Side-chain changes in a nanobody designed against a DUF427 domain-containing protein

Target, a DUF427 domain-containing protein: MPKAIWNGAVLAESDRTVVVENNHYFPADTINKEYFTDSNTHTTCPWKGVASYYSIEVDGQINKDAAWYYPSTKEKAKNIEGYVAFWKGVKVEA

Starting nanobody, numbered sequentially along the chain: QVQLVESGGGSVQAGGSLRLSCAASGRTSSIKAMAWFRQAPGKERENVAVIRLSDGSTYYAESVKGRFTISRDNAKNTVYLQMNSLKPEDTAVYYCAADRLSGWILIYPRNADYWGQGTQVTVSS

All structures and binding effects described here are computed predictions, not experimental findings.

1. The variant Trp104→Gly, in the binder's CDR3, gives a predicted loss of affinity. The tryptophan lies against target Pro71 and hydrogen-bonds to its backbone, whereas the glycine variant cannot be placed reliably. Aromatic rings stack well on proline, so the change probably removes an anchor.

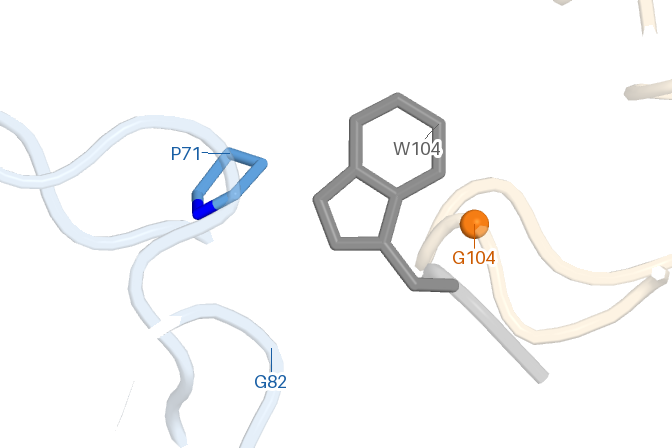
Trp104→Gly near target Pro71 and Gly82, with the old side chain gray, the new one orange and target residues blue. In every panel, a dashed line is a polar contact in that particular model; a bond that most other predictions lack is treated as absent in the text.

2. Ile105→Val, also in CDR3, is predicted to leave the nanobody a stronger binder. Isoleucine touches target Ala28, Ile31 and Lys33. The shorter valine keeps the first two, both nonpolar, while binder Asn111 now rests against Lys33, an exchange that may account for the gain. This variant becomes the running best.

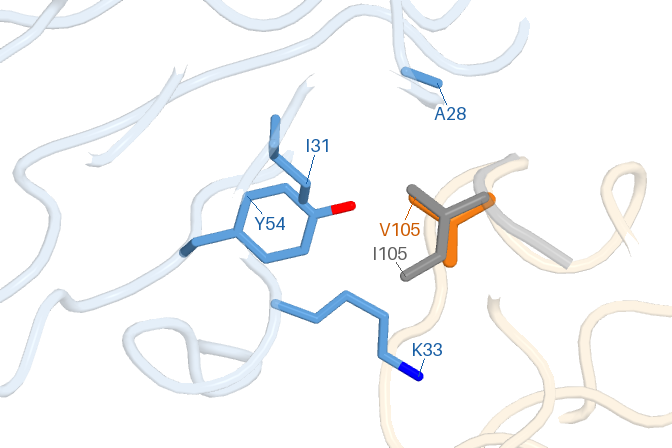
Ile105→Val with target Ala28, Ile31, Lys33 and Tyr54.

3. Asn111→Trp in CDR3 greatly weakens predicted affinity for the target. Asparagine lies against target Lys33 and hydrogen-bonds to it through the main chain, but the tryptophan variant has no dependable binding position. The large indole may not fit with the loop as it stands.

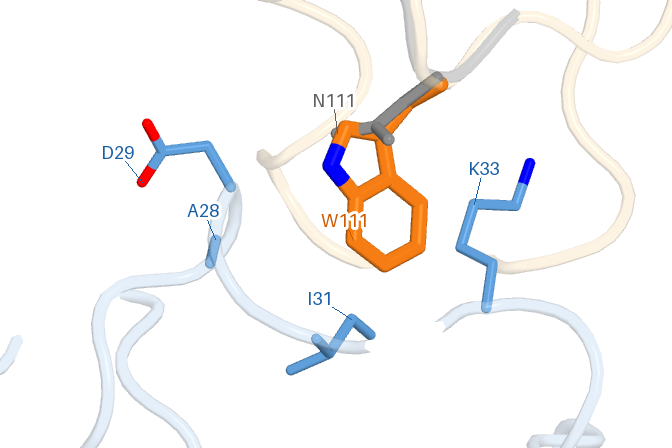
Asn111→Trp laid onto the earlier pose, with target Ala28, Asp29, Ile31 and Lys33.

4. With Trp104→Leu in place, predicted binding falls sharply. No credible complex emerges to replace the tryptophan's hold on target Pro71. Leucine offers neither a flat ring nor a side-chain hydrogen-bond donor, which suggests that hydrophobicity alone is insufficient here.

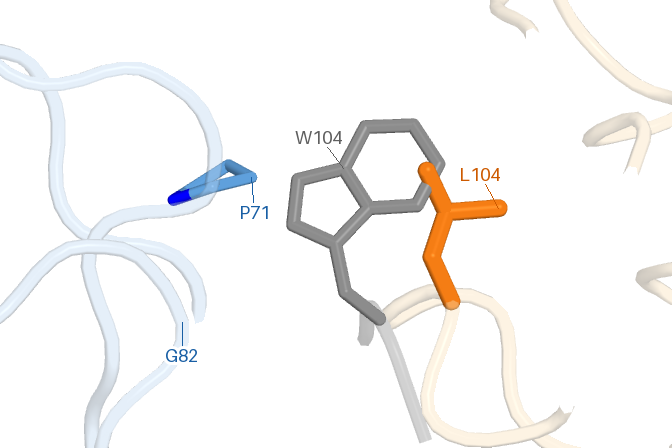
Trp104→Leu beside target Pro71 and Gly82.

5. According to the model, the CDR3 changes Val105→Leu, Ile107→Arg and Asn111→Trp together probably boost affinity. The binder shifts, and position 105 moves from target Ala28 and Ile31 to Tyr54, Tyr69 and Gly82. Where Ile107 had no lasting contact, arginine forms a salt bridge with target Glu81 and a hydrogen bond to the Pro71 backbone. Trp111 keeps the main-chain bond to target Lys33 and lies against Ile31, Lys33, Phe36 and Tyr54, a largely nonpolar surface suited to an indole.

Elsewhere, binder Lys32 pairs with target Asp38 and the Trp104 backbone bonds to target Tyr69, while binder Arg52 loses its contacts with Tyr69 and Pro71. Trp111 was unfavorable alone, so its fit seems to depend on the accompanying changes. None can take sole credit, and all three enter the running best.

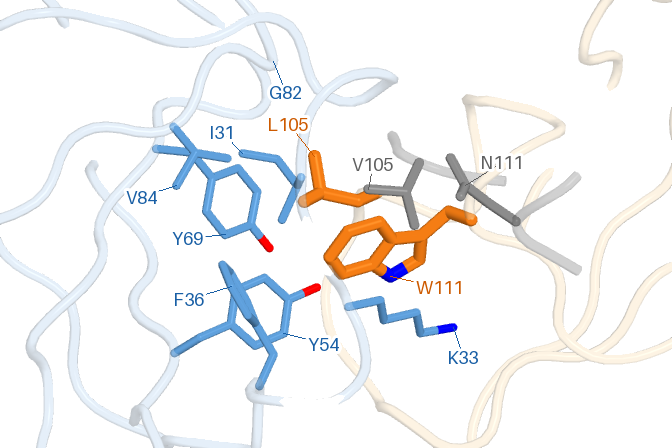
Asn111→Trp and Val105→Leu with target Ile31, Lys33, Phe36, Tyr54, Tyr69, Gly82 and Val84.

6. One would expect the Leu105→Phe variant to bind much more weakly than the running best. The ring keeps leucine's contacts and adds target Ala28 and Val84. However, binder Lys32 loses its salt bridge to Asp38, and binder Trp104 and Arg107 lose their hydrogen bonds to Tyr69 and Pro71. The extra bulk appears to displace polar interactions worth more than the added packing.

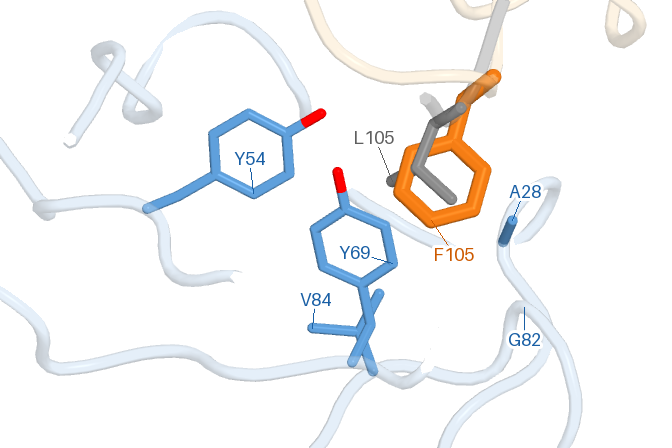
Leu105→Phe among target Ala28, Tyr54, Tyr69, Gly82 and Val84.

7. Combining Leu101→Phe, Gly103→Leu and Arg107→Asp in CDR3 gives a large predicted loss of affinity. Beforehand, Leu101 sits among target Lys33, Phe36, Thr37, Asp38 and Tyr54, Gly103 grazes Asp38, Tyr54 and Tyr69, and Arg107 pairs with Glu81. The variant cannot be positioned with any certainty. Crowding at 101 or 103 and repulsion between aspartate and Glu81 are plausible but inseparable causes.

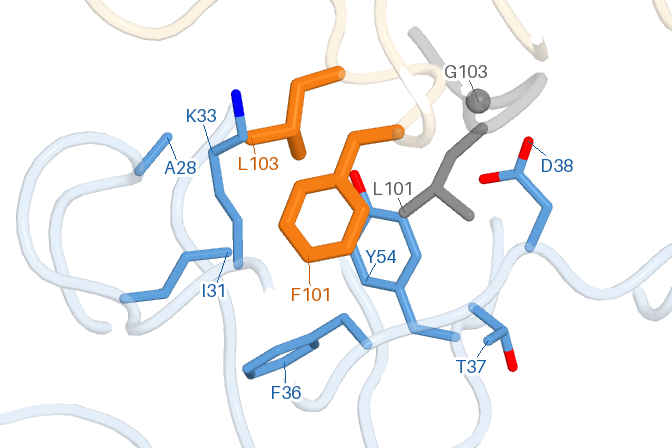
Leu101→Phe and Gly103→Leu with target Lys33, Phe36, Thr37, Asp38 and Tyr54.

8. Arg110→Pro in CDR3 is expected to make the nanobody a far weaker binder. Arginine rests against target Asp29, while the proline variant finds no convincing placement. Proline restricts the backbone and lacks an amide hydrogen, so it may distort the loop next to binder Trp111.

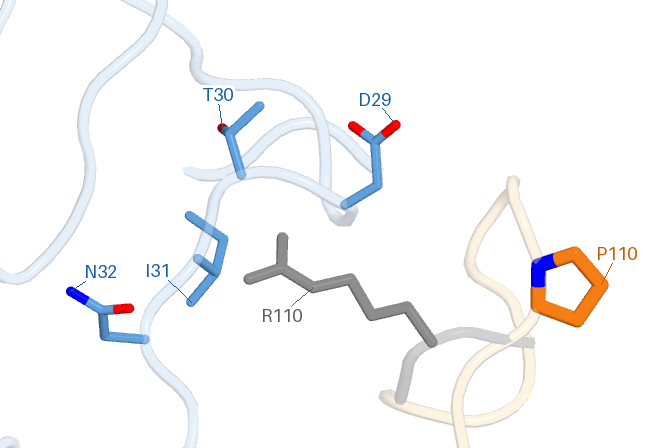
Arg110→Pro laid onto the earlier pose, with target Asp29, Thr30, Ile31 and Asn32.

9. Arg107→Met weakens predicted affinity for the target. The salt bridge to target Glu81 and the bond to the Pro71 backbone both disappear, and methionine makes no persistent contact. Since it is similarly long but uncharged, the result points to the value of the guanidinium group.

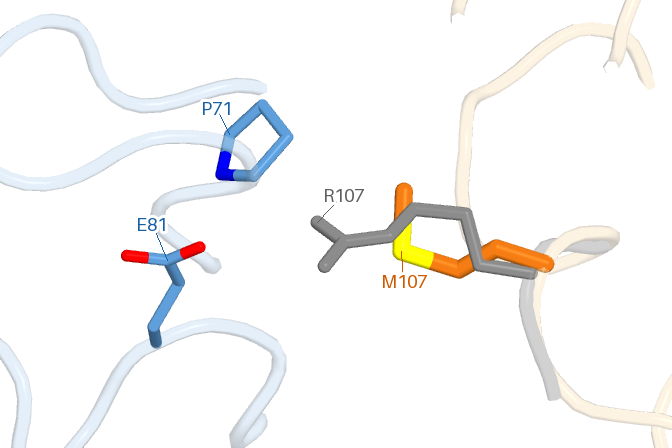
Arg107→Met near target Pro71 and Glu81.

10. With Leu101→Arg in place, computed binding falls steeply. Leucine fits against target Lys33, Phe36, Thr37, Asp38 and Tyr54, but the arginine variant yields no trustworthy complex. A long, charged side chain is probably costly to bury beside these aromatic rings and the positive Lys33.

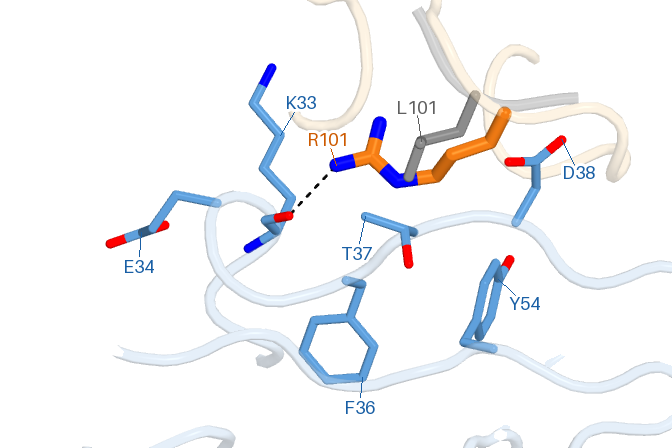
Leu101→Arg among target Lys33, Phe36, Thr37, Asp38 and Tyr54.

11. In the model, Arg52→Gln in CDR2 probably boosts affinity by a large margin. Neither residue holds a steady contact with the target in this pose. The backbone of binder Ser102 gains a hydrogen bond to target Tyr54, while binder Leu101 and Leu105 lose contact with Asp38 and Tyr54, respectively. These small rearrangements do not explain so large a gain, which may be indirect. The change is carried into the running best.

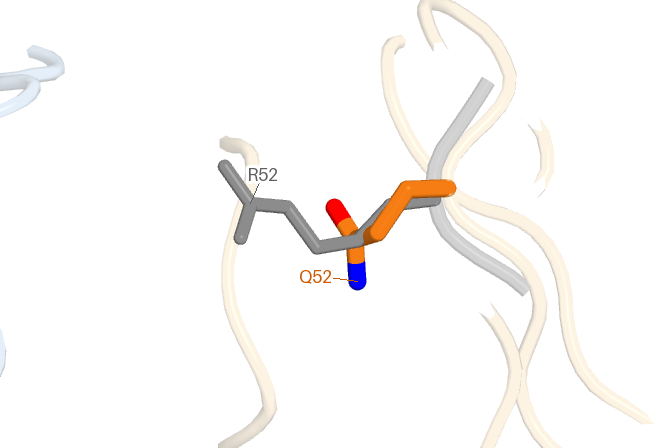
Arg52→Gln, with no target residue close enough to be drawn.

12. Compared with the running best, the Leu105→Arg variant would be expected to bind far more weakly. Leucine lies on target Tyr69 and Gly82, whereas arginine leaves the binding position unresolved. As with phenylalanine, size may be the obstacle, here compounded by charge.

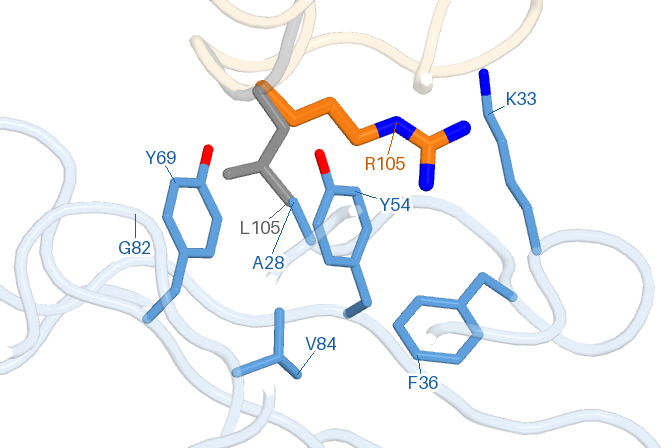
Leu105→Arg laid onto the earlier pose, with target Ala28, Tyr54, Tyr69, Gly82 and Val84.

13. The variant with Gly103→Phe, Leu105→Ile and Trp111→Asn shows a large predicted loss of affinity. It puts a ring where glycine skims target Tyr54 and Tyr69, reshapes the side chain on Tyr69 and Gly82, and removes the indole from Ile31, Lys33, Phe36 and Tyr54. No reliable pose results. Ile105 and Asn111 both occur in the starting design, which casts suspicion on Phe103, but the pose has since shifted and no change is isolated.

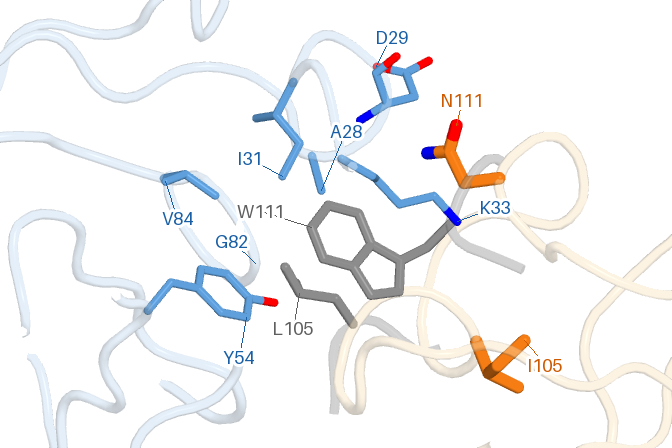
Trp111→Asn and Leu105→Ile with target Ala28, Ile31, Lys33, Tyr54 and Gly82.

14. Together, Asp99→Val, Leu105→Phe and Tyr108→Lys in CDR3 leave a much weaker predicted binder. Valine cannot keep aspartate's salt bridge to target Lys33, and lysine lacks the ring that lies on target Ala28 and Gly82. The variant's own contacts are too uncertain to read. Phe105 was already damaging alone, so the cost of the other two changes is unknown.

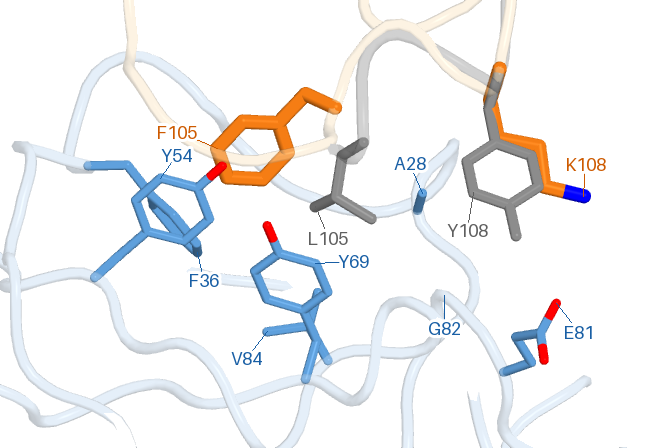
Leu105→Phe and Tyr108→Lys laid onto the earlier pose, with target Ala28, Tyr69, Glu81 and Gly82.

15. Trp104→Gly, now applied to the current running best, weakens predicted affinity. The main-chain hydrogen bond to target Tyr69 survives, but the packing on Pro71 is lost. Binder Leu101 and Leu105 regain contact with target Asp38 and Tyr54, apparently without compensating for the missing ring.

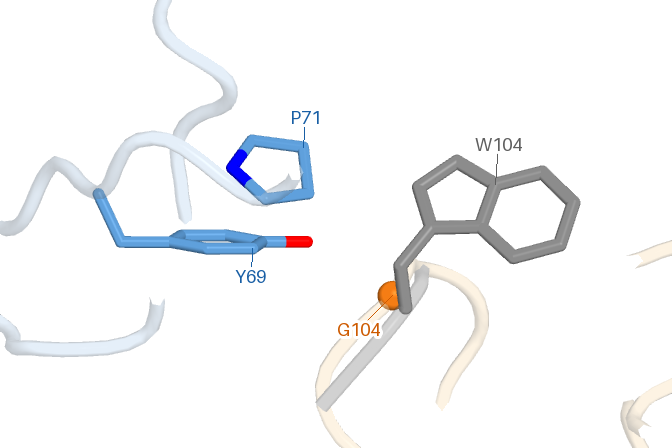
Trp104→Gly beside target Tyr69 and Pro71.

16. With Arg100→Lys, Arg110→Asn and Asp113→Val in CDR3, predicted binding falls. Arg100 hydrogen-bonds to the backbone of target Lys33 and Phe36, whereas lysine only brushes Asp38. Valine reduces the salt bridge with Lys33 to a glancing contact. Asn110 stays on target Asp29, and both it and binder Trp111 gain bonds to the Ala28 backbone. The losses around Lys33 probably outweigh these gains, although the three effects cannot be separated.

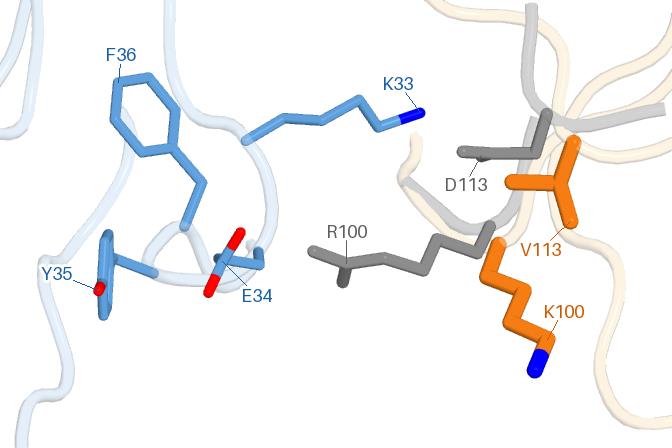
Arg100→Lys and Asp113→Val with target Lys33, Glu34, Tyr35 and Phe36.

The best design overall is variant 11, which differs from the start by Arg52→Gln, Ile105→Leu, Ile107→Arg and Asn111→Trp. It is predicted to bind far better than the starting nanobody, and its interface is modelled with confidence.

Final sequence: QVQLVESGGGSVQAGGSLRLSCAASGRTSSIKAMAWFRQAPGKERENVAVIQLSDGSTYYAESVKGRFTISRDNAKNTVYLQMNSLKPEDTAVYYCAADRLSGWLLRYPRWADYWGQGTQVTVSS

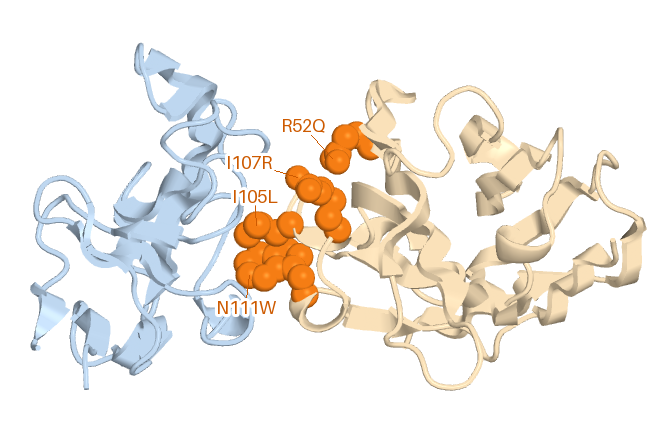
The final complex, with the target pale blue, the binder pale orange and side chains that differ from the start as orange spheres.

The predictions favor a binder whose CDR3 sets well-sized hydrophobic side chains against this target. Leu101 and Trp111 share the surface around target Lys33, Phe36 and Tyr54, although Trp111 is favorable only in a design that also gained Leu105 and Arg107. Tryptophan at 104 covers target Pro71, and a medium aliphatic residue at 105 suits Tyr69 and Gly82.

Around this core, the favored design matches the target's charges: binder Arg107 meets Glu81, Asp99 and Asp113 meet Lys33, and Lys32 meets Asp38. Binder Arg100 and Ser102 add hydrogen bonds. Of these polar residues, only Arg107 is tested by a single change. Away from direct contact, glutamine is preferred to arginine at 52 in the shifted pose.

The predictions argue against arginine at binder positions 101 and 105, phenylalanine at 105, proline at 110 and loss of the ring at 104. Bulk at 103 and removal of the acids facing target Lys33 also look unfavorable, though both appear only alongside other changes.